The target is a DUF892 family protein from Chloroflexota.

Target sequence: MTHENSVALLTQFVKAHLERLVLLREFRKTVDDPYFKSALSFTIEDTQEAIARASSRLRQLGEIATSKISDETSEKLLRQGSTRRTPADKIRFVHKGLVMQMAWYDTYVKALRDDPDTQATLVALAEQARLRLERWENMMDELKVSPDKSV

Starting nanobody, numbered sequentially along the chain: QVQLQESGGGLVQAGSSLRLACAATGSIKGIQEVGWYRQAPGKQRGMVAIILENGATLYADSVKGRFTISRDNAKNTVYLQMNSLKPEDTATYYCHAADFFGFGSDPDDFDYWGQGTQVTVSS

Predicted structure:
């Protein structure tokens, strides 16, 4: 199969973003601040759009995109999320994930030279992710939440 | 907390094979990706081979068909089989494990690097 790397990367992307939605939705339920809640709502929708774009390319490659994660995985993620007790801790946790995700794009866009259509999909997803990170950092500034030093 | 230790590097002639191993302490099961990067003097570190959590593999174009990455979950170890080695494969090889999407339990532990092992290929 000439597109095995494309399928592997898109499959990983969809699964990881479905997992991120579990945490974002749980944080949205438990946060009272209207601005933070609105930022979470926007980020959830933006993440769903990213999943849809990756899933569309995956279907074009003849694959079935997953639409759910297991109950066991969901319970594990929710336990991990619950250790972030304050709103600032939640904001920093999401921020770290968004920052680390940019390294994923930097690594893998170049690996897809043999599949220009999937490469273009990853470039578009990378730009969406950059804007998502930028918006999240703008919210952090407005709420006076500093990133952790290791970010 | 995960710690990574590479082994299997050395000095070989062009056309030879080597097998690198990356042994982990702490579980790498469930980490999104584990792989190998390399850095030659004066160059930036670059991806060589990655194995994803779902078992799928990715390779740099320069090593496709010559290198094979594999995982042994029972031994908590990732291997890089390097065949038909060329002088341009000369580099320090680093094992890397990453959760790029932020699901680690410690906010400072999104990725882990080994210390590196030297591979030198003489002509």
């Amino acid at each position: 199969m000439t597109h095995e790397n494309s399928v592997a990367l898109l499959t990983q992307f969809v699964k990881a973003h479905l997992e991120r939605l579990v945490l974002l939705r749980e944080f949205r339920k438990t946060v009272d601040d209207p601005y933070f809640k609105s930022a979470l709502s926007f980020t959830i929708e933006d993440t769903q759009e990213a999943i849809a774009r990756a899933s569309s390319r995956l279907r074009q490659l003849g694959e079935i995109a997953t639409s759910k994660i297991s109950d066991e995985t969901s319970e594990k993620l929710l336990r991990q999320g619950s250790t972030r007790r304050t709103p600032a801790d939640k904001i920093r946790f999401v921020h770290k994930g968004l920052v680390m995700q940019m390294a994923w794009y930097d690594t893998y866009v170049k690996a897809l030279r043999d599949d220009p259509d999937t490469q273009a999909t990853l470039v578009a997803l990378a730009e969406q992710a950059r804007l998502r990170l930028e918006r999240w950092e703008n919210m952090m500034d407005e709420l006076k939440v500093s990133p952790d030093k290791s970010v | 907390q995960v710690q990574l230790q590479e082994s299997g590097g050395g000095l070989v002639q062009a056309g030879s094979s080597l097998r690198l191993a990356c042994a982990a302490t702490g579980s790498i099961k469930g980490i999104q990706e584990v792989g190998w990067y390399r850095q030659a003097p004066g160059k930036q570190r670059g991806m060589v081979a990655i194995i994803l959590e779902n078992g799928a593999t990715l390779y740099a174009d320069s090593v496709k068909g010559r290198f094979t990455i594999s995982r042994d979950n029972a031994k908590n170890t990732v291997y890089l089989q390097m065949n038909s080695l060329k002088p341009e494969d000369t580099a320090t090889y680093y094992c890397h494990a990453a959760d790029f999407f932020g699901f680690g339990s410690d906010p400072d532990d999104f990725d882990y690097w080994g210390q590196g092992t030297q591979v030198t290929v003489s002509s």

All structures and outcomes given here are computational predictions rather than measurements.

## Step 1: I50->V

The CDR2 mutation I50->V is predicted to be neutral. Binder I50 rests against target Y108, and valine keeps this contact despite being one carbon smaller. The extra carbon thus appears to add little against the tyrosine ring. The starting design remains the incumbent, the best design so far and the basis for the next step.

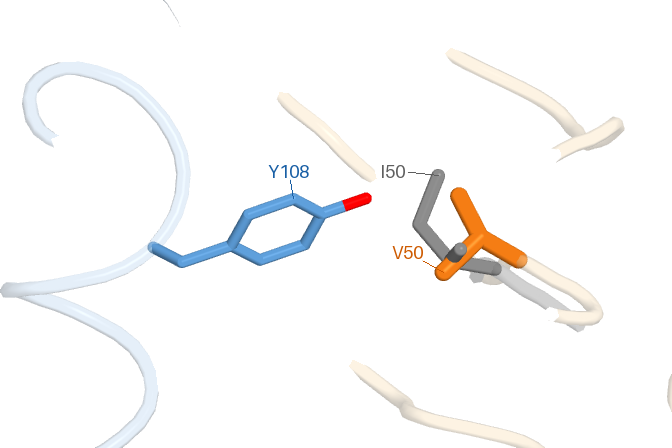
I50->V beside target Y108, with the old side chain in gray, the new one in orange and the target in blue. Dashes in these pictures mark polar contacts in a single prediction; a bond that most other predictions lack is treated as absent in the text.

## Step 2: K29->S/P107->A

K29->S/P107->A is predicted to improve binding and becomes the incumbent. In CDR1, K29 has no stable partner, whereas S29 forms a backbone hydrogen bond with target K76. In CDR3, replacing P107 gives up a backbone hydrogen bond to target K96, but binder S105 acquires one. Binder F103 also gains packing against target G97, while binder F100 and F110 lose theirs against target M100 and K96, respectively.

Removing a positive charge near a target lysine may help, as may freeing the loop from a rigid proline. Neither mutation is tested alone.

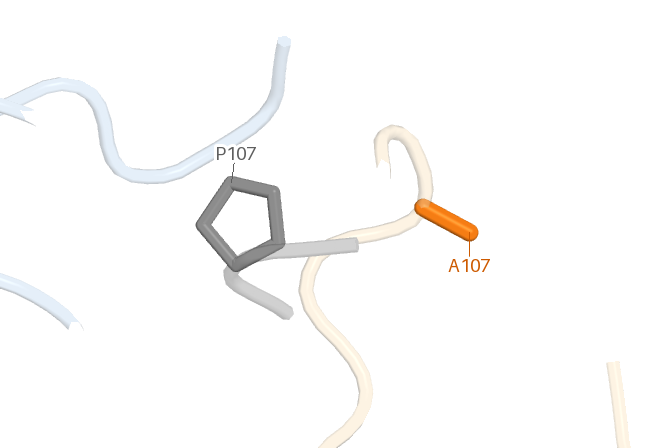
P107->A, with the old binder overlaid on the new pose and no target residue near enough to be drawn.

## Step 3: E33->W/F101->I

Together, E33->W/F101->I is computed to be strongly unfavorable, and the incumbent stands. In CDR1, E33 hydrogen-bonds to and lies against target Y108. In CDR3, F101 sits among target A16, H17, Q101 and W104, with a backbone hydrogen bond to target R20. The variant cannot be placed reliably on the target, so its contacts are unknown. A bulky indole at a polar site and the loss of a well-surrounded ring could each contribute.

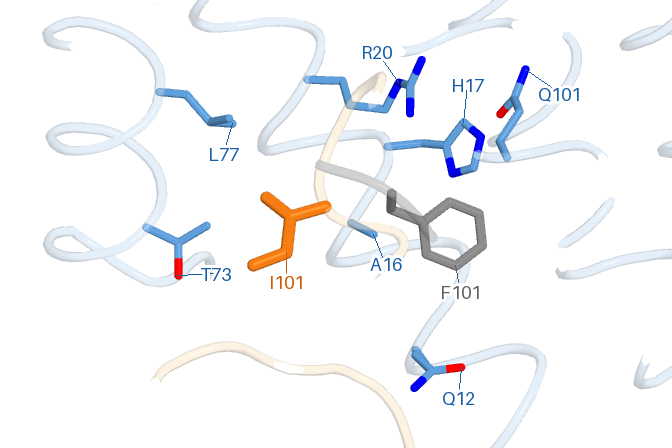
F101->I, with the variant overlaid on the earlier design's pose, near target A16, H17, R20 and Q101.

## Step 4: E33->A/D106->N

E33->A/D106->N is expected to reduce affinity sharply and is discarded. Alanine cannot reproduce the side-chain hydrogen bond of E33 to target Y108 and only grazes the ring. In CDR3, D106 forms a salt bridge with target R84, whereas the uncharged asparagine finds no lasting partner. The binder also loses the contacts of F103 with target G97 and of S105 with target K96. Both carboxylates have a polar partner, so either removal may account for the decline.

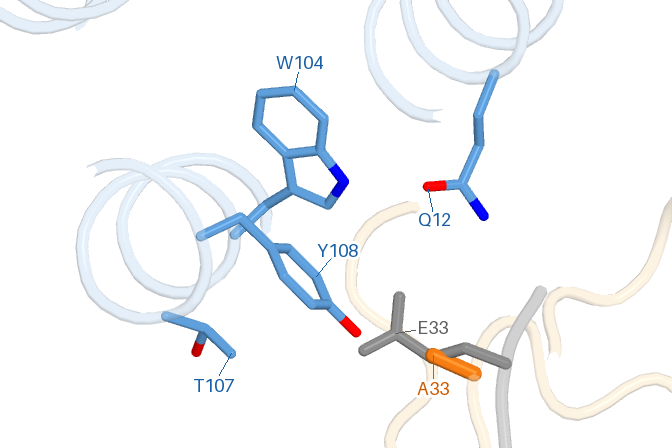
E33->A with target Q12, W104, T107 and Y108.

## Step 5: F100->L/G102->L

The CDR3 pair F100->L/G102->L is predicted to be highly deleterious and is not kept. Binder F100 packs against target A103 and W104 and shares a main-chain hydrogen bond with target Q101; leucine retains only the W104 contact. Binder G102 lightly brushes target R20, G97 and M100, and L102 brushes M100 alone. Backbone hydrogen bonds from binder F101 to target R20 and from binder S105 to target K96 also disappear, suggesting that the loop seats less well.

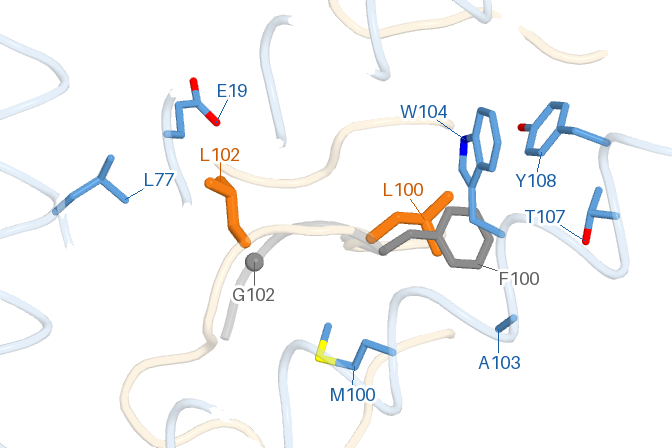
F100->L/G102->L near target M100, A103, W104 and Y108.

## Step 6: L52->V/F101->S

L52->V/F101->S is predicted to impair binding severely, leaving the incumbent in place. In CDR2, L52 contacts target A8, while binder F101 occupies the site formed by target A16, H17, Q101 and W104. No dependable model of the variant complex emerges. Both mutations remove nonpolar surface, and a small polar serine is probably a poor substitute for a phenyl ring, although the two effects cannot be separated.

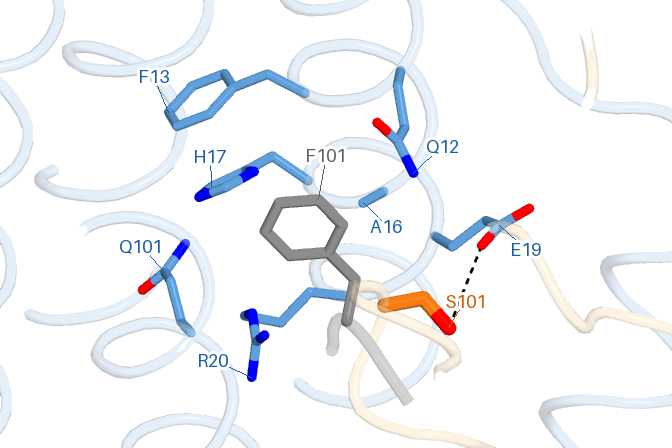
F101->S with target F13, A16, H17, R20 and Q101.

## Step 7: A56->Q/F103->L/G104->S

With A56->Q/F103->L/G104->S, predicted binding is essentially unchanged, and the incumbent is retained. In CDR2, Q56 packs against target A8, which alanine scarcely reaches. In CDR3, F103 contacts target R20, L23, L77, F93, V94 and G97, whereas L103 lies against target E19 instead. S104 lacks the backbone hydrogen bond of G104 to target Q80.

Elsewhere, binder K64 meets target M1, binder A107 gains a backbone hydrogen bond to target K96, and binder I50 leaves target Y108. The gains may offset the losses, but the contacts do not readily explain why vacating so broad a site costs so little.

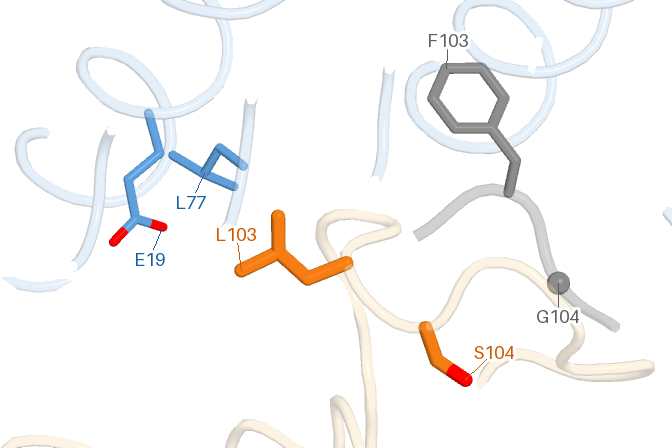
F103->L/G104->S near target E19 and L77, with the old binder overlaid on the new pose.

## Step 8: L58->V

The single CDR2 mutation L58->V is computed to be favorable and is carried forward. Leucine and valine both pack against N5 and L9 on the target's N-terminal helix, so the contacts leave the gain unexplained. One possibility is that the shorter, β-branched side chain suits the local backbone while covering the same patch.

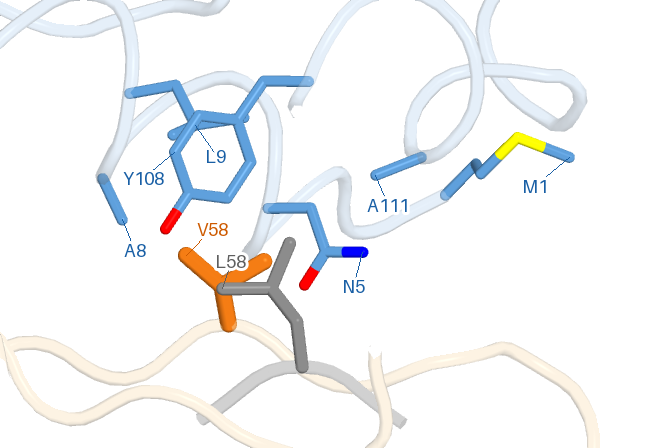
L58->V with target N5, A8, L9 and Y108.

## Step 9: F100->I

F100->I in CDR3 is expected to reduce affinity greatly and is rejected. Like leucine in step 5, isoleucine keeps the contact with target W104 but loses both the packing against target A103 and the main-chain hydrogen bond with target Q101. Binder F101 also parts from target Q12, and binder F103 from target V94 and G97, although binder F110 regains target K96.

Here position 100 is tested alone. Hydrophobicity is apparently insufficient, and the flat ring may help to position the neighboring loop residues.

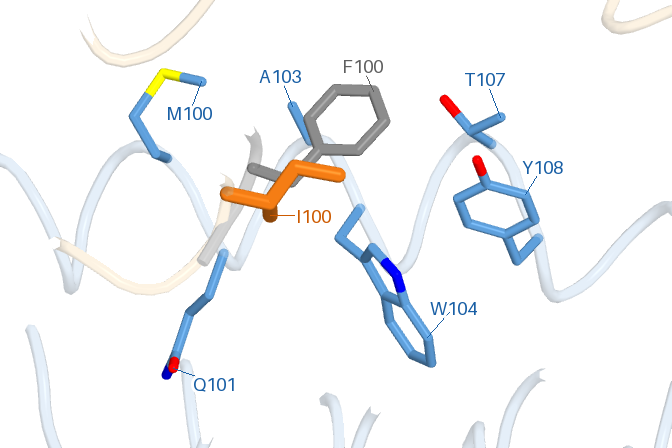
F100->I among target M100, Q101, A103 and W104.

## Step 10: L52->F/N54->T/A107->D

The combination L52->F/N54->T/A107->D is expected to enhance affinity, and all three mutations enter the incumbent. In CDR2, L52 contacts target A8 and Q12, and the larger phenylalanine extends this to target L9 and Y108. N54 hardly meets target T11, whereas T54 leans on target K15. In CDR3, position 107 has no consistent partner before or after.

Binder E33 exchanges a hydrogen bond to target Q12 for one to target W104. Binder E53 now bonds to Q12, though it also approaches the like-charged target E19. Packing is lost between binder F101 and target Q12 and between binder D108 and target K96. Fuller coverage by CDR2 is a plausible source of the gain, but no single mutation can be credited.

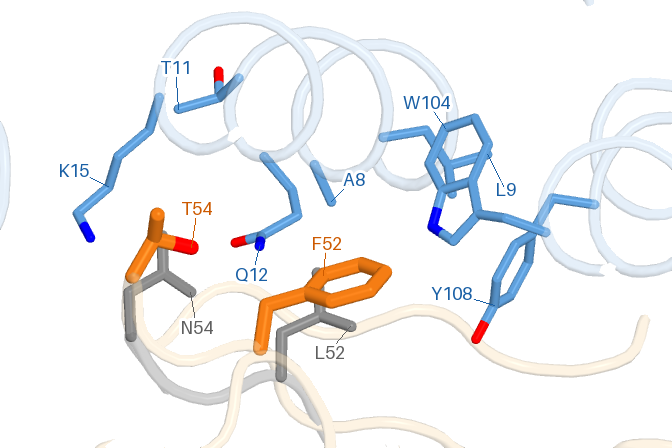
L52->F/N54->T with target A8, L9, Q12, K15 and Y108.

## Step 11: V58->I/F103->L/D106->K

V58->I/F103->L/D106->K is computed to be very unfavorable and is dropped. I58 adds target A8 to valine's contacts with target N5, L9 and Y108. L103 keeps target L23 and L77 but loses R20, F93, V94 and G97. D106 is only marginally in contact with target R84, and K106 packs against target T83.

Binder D99 loses its salt bridge to target K76, while framework D61 gains one to target R113 and binder F100 meets target M100. Reduced packing at position 103 and a positive charge near the target arginine may both be costly.

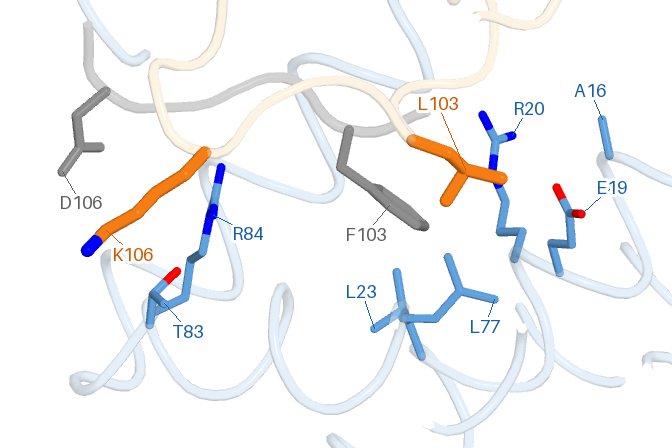
F103->L/D106->K near target L23, L77, T83 and R84, with the old binder overlaid on the new pose.

## Step 12: Y59->L

Y59->L in CDR2 has no appreciable effect on predicted binding and is not adopted. Both residues form a backbone hydrogen bond with target N5. Because the tyrosine ring takes no part in that bond, it is probably dispensable for the interface.

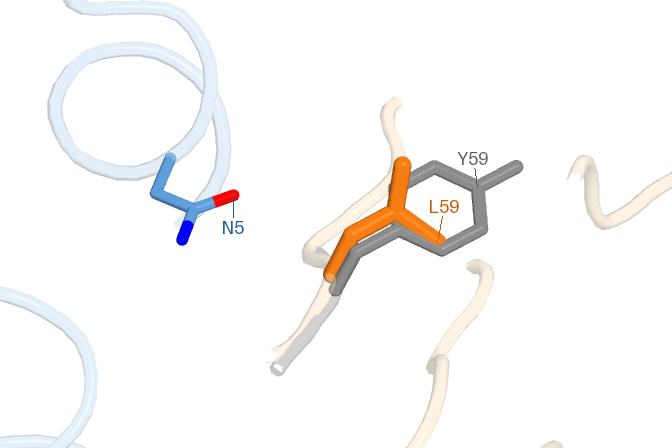
Y59->L beside target N5.

## Step 13: F101->L/F103->L

The double CDR3 mutation F101->L/F103->L is predicted to impair binding, so the incumbent stays. F101 contacts target F13, A16, H17, Q101 and W104 and has a backbone hydrogen bond to target R20; L101 merely packs against target E19 and R20. Of the partners of F103, L103 keeps only target L77, adding target Q80 and a backbone hydrogen bond to target K76.

Binder F100 reaches target M100 and binder G102 bonds to target Q80, but the polar links of binder E53, D99 and F100 to target Q12, K76 and Q101, respectively, are lost. The leucines appear unable to fill the sites that the rings occupy between the target helices.

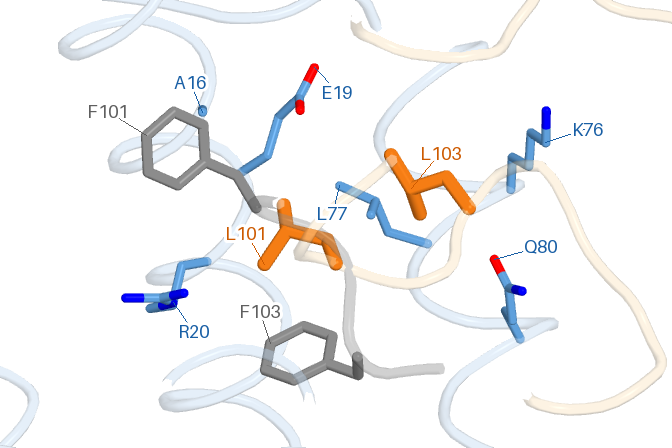
F101->L/F103->L near target E19, R20, K76, L77 and Q80, with the old binder overlaid on the new pose.

## Step 14: G30->N

In CDR1, G30->N is computed to be neutral and is not retained. Glycine skims target K76, and asparagine makes similarly faint contact with target E72, T73 and K76. This position seems to lie at the rim of the interface, with room for a side chain but little to gain from this one.

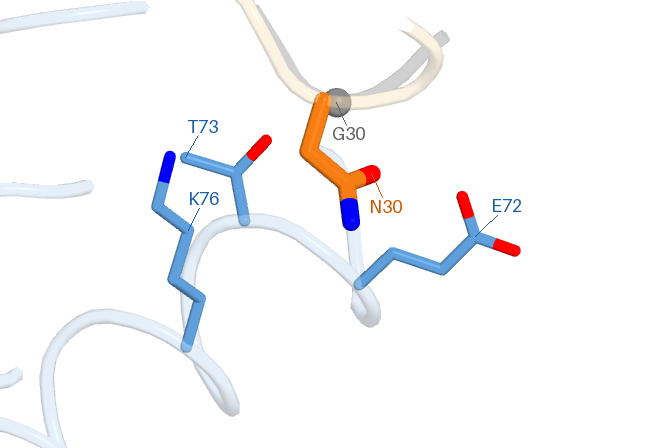
G30->N with target E72, T73 and K76.

## Step 15: G30->N/E53->D

G30->N/E53->D is expected to leave affinity about the same, and the incumbent is unchanged. This time N30 hydrogen-bonds to and packs against target E72. In CDR2, D53 preserves the salt bridge of E53 with target K15 and remains close to target E19, but loses the hydrogen bond to target Q12. The bond between binder E33 and target W104 is also lost. Since G30->N alone is neutral, either acidic residue appears acceptable at position 53.

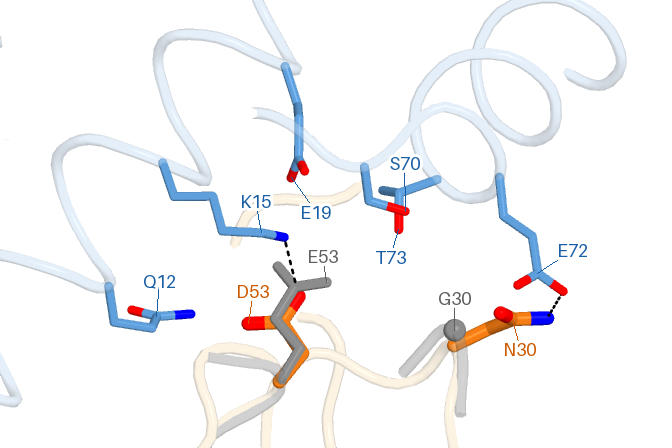
G30->N/E53->D with target Q12, K15, E19 and E72.

## Step 16: A98->L/F103->L

A98->L/F103->L, both in CDR3, is predicted to be deleterious and is set aside. A98 has no persistent contact, whereas L98 reaches target M100. L103 retains only target L77 from the broad site of F103. Binder F100 gains packing against target M100 and Q101, and binder F101 against target R20, yet the same polar links break as in step 13. The added packing apparently fails to make up for these bonds and the missing ring.

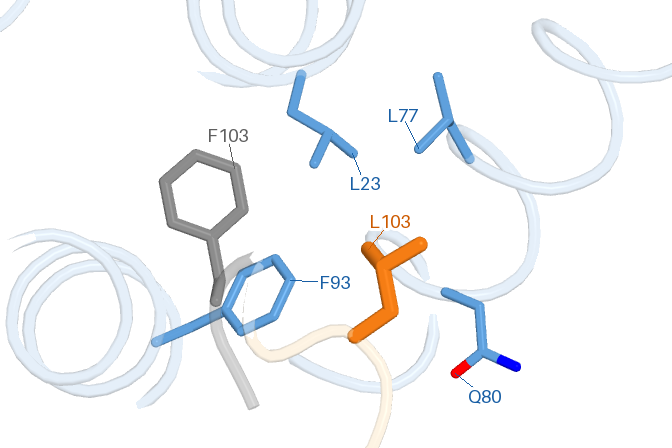
F103->L near target L23, L77, Q80 and F93, with the old binder overlaid on the new pose.

## Step 17: F101->T/F103->L

For F101->T/F103->L, the computed effect is unfavorable, and the incumbent holds. T101 abandons the site of F101 for target L77. L103 contacts target L23, L77, Q80 and F93 but no longer R20, V94 or G97.

The binder shifts on the target, bringing its M47, F100 and S105 to target T107, M100 and R84, respectively. Binder D99 loses its salt bridge to target K76, and binder F100 loses its hydrogen bond to target Q101 and its packing against target A103. The shift suggests that the two rings help to fix the binder's orientation.

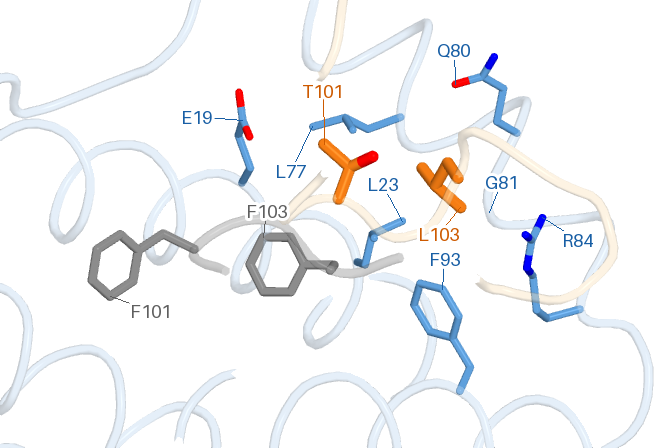
F101->T/F103->L near target L23, L77, Q80 and F93, with the old binder overlaid on the new pose.

## Step 18: S27->D/F101->S/F103->N

S27->D/F101->S/F103->N is predicted to impair binding severely and is not carried forward. Position 27 in CDR1 has no regular target contact as either residue. S101 keeps the backbone hydrogen bond to target R20, and N103 also bonds to R20, but the packing of both phenylalanines is gone. Binder E33 and E53 lose their hydrogen bonds to target W104 and Q12, respectively, and binder V58 leaves target Y108. Small polar side chains seem unable to replace the buried aromatic surface.

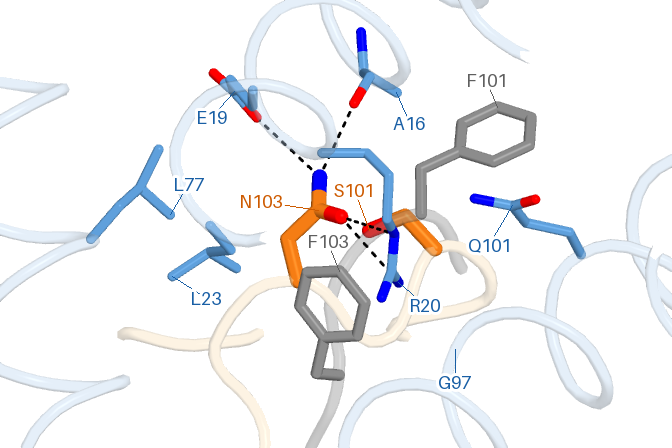
F101->S/F103->N with target A16, R20, L23, L77 and Q101.

## Final design and target preferences

The best design is the incumbent from step 10, which differs from the start by K29->S/L52->F/N54->T/L58->V/P107->D. It is predicted to bind far better than the starting nanobody, and its interface is modelled with confidence.

Final sequence: QVQLQESGGGLVQAGSSLRLACAATGSISGIQEVGWYRQAPGKQRGMVAIIFETGATVYADSVKGRFTISRDNAKNTVYLQMNSLKPEDTATYYCHAADFFGFGSDDDDFDYWGQGTQVTVSS

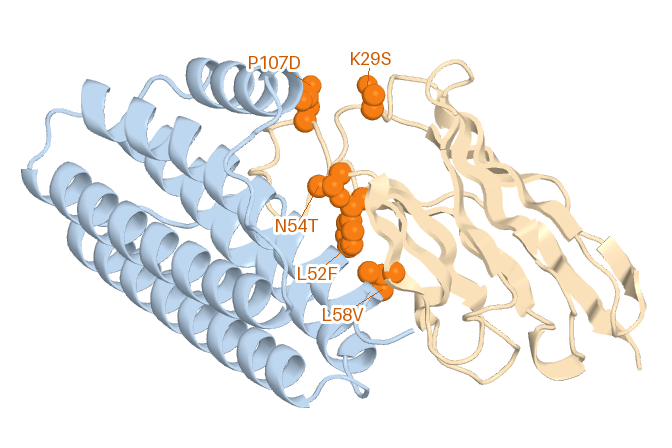
The final complex, with the target in pale blue, the binder in pale orange and the side chains that differ from the start as orange spheres.

The predictions favor three phenylalanines in CDR3, set against the target's helices. Binder F100 covers target A103 and W104, and isoleucine alone at this position is strongly deleterious. Binder F101 sits among target F13, A16, H17, Q101 and W104, and every variant replacing it fares worse, though always alongside other mutations. Binder F103 fills the largely nonpolar site around target L23, L77, F93 and V94. Its replacement is likewise never isolated, and is unfavorable in all but one combination.

Along the target's N-terminal helix and Y108, the predictions favor nonpolar CDR2 side chains: isoleucine or valine at 50, a compact valine at 58, and phenylalanine at 52, which is tested only together with T54 and D107. Acidic binder residues complete the interface, with E33 hydrogen-bonded to target W104 and Y108, glutamate or aspartate at 53 paired with target K15, and D99 paired with target K76. Binder positions 30 and 59 tolerate the mutations tried.

The predictions argue against exchanging the CDR3 rings for aliphatic or small polar side chains, and against combinations that remove the binder's carboxylate at 33 or 106. New peripheral contacts seldom compensate for disturbing the aromatic core and its backbone hydrogen bonds.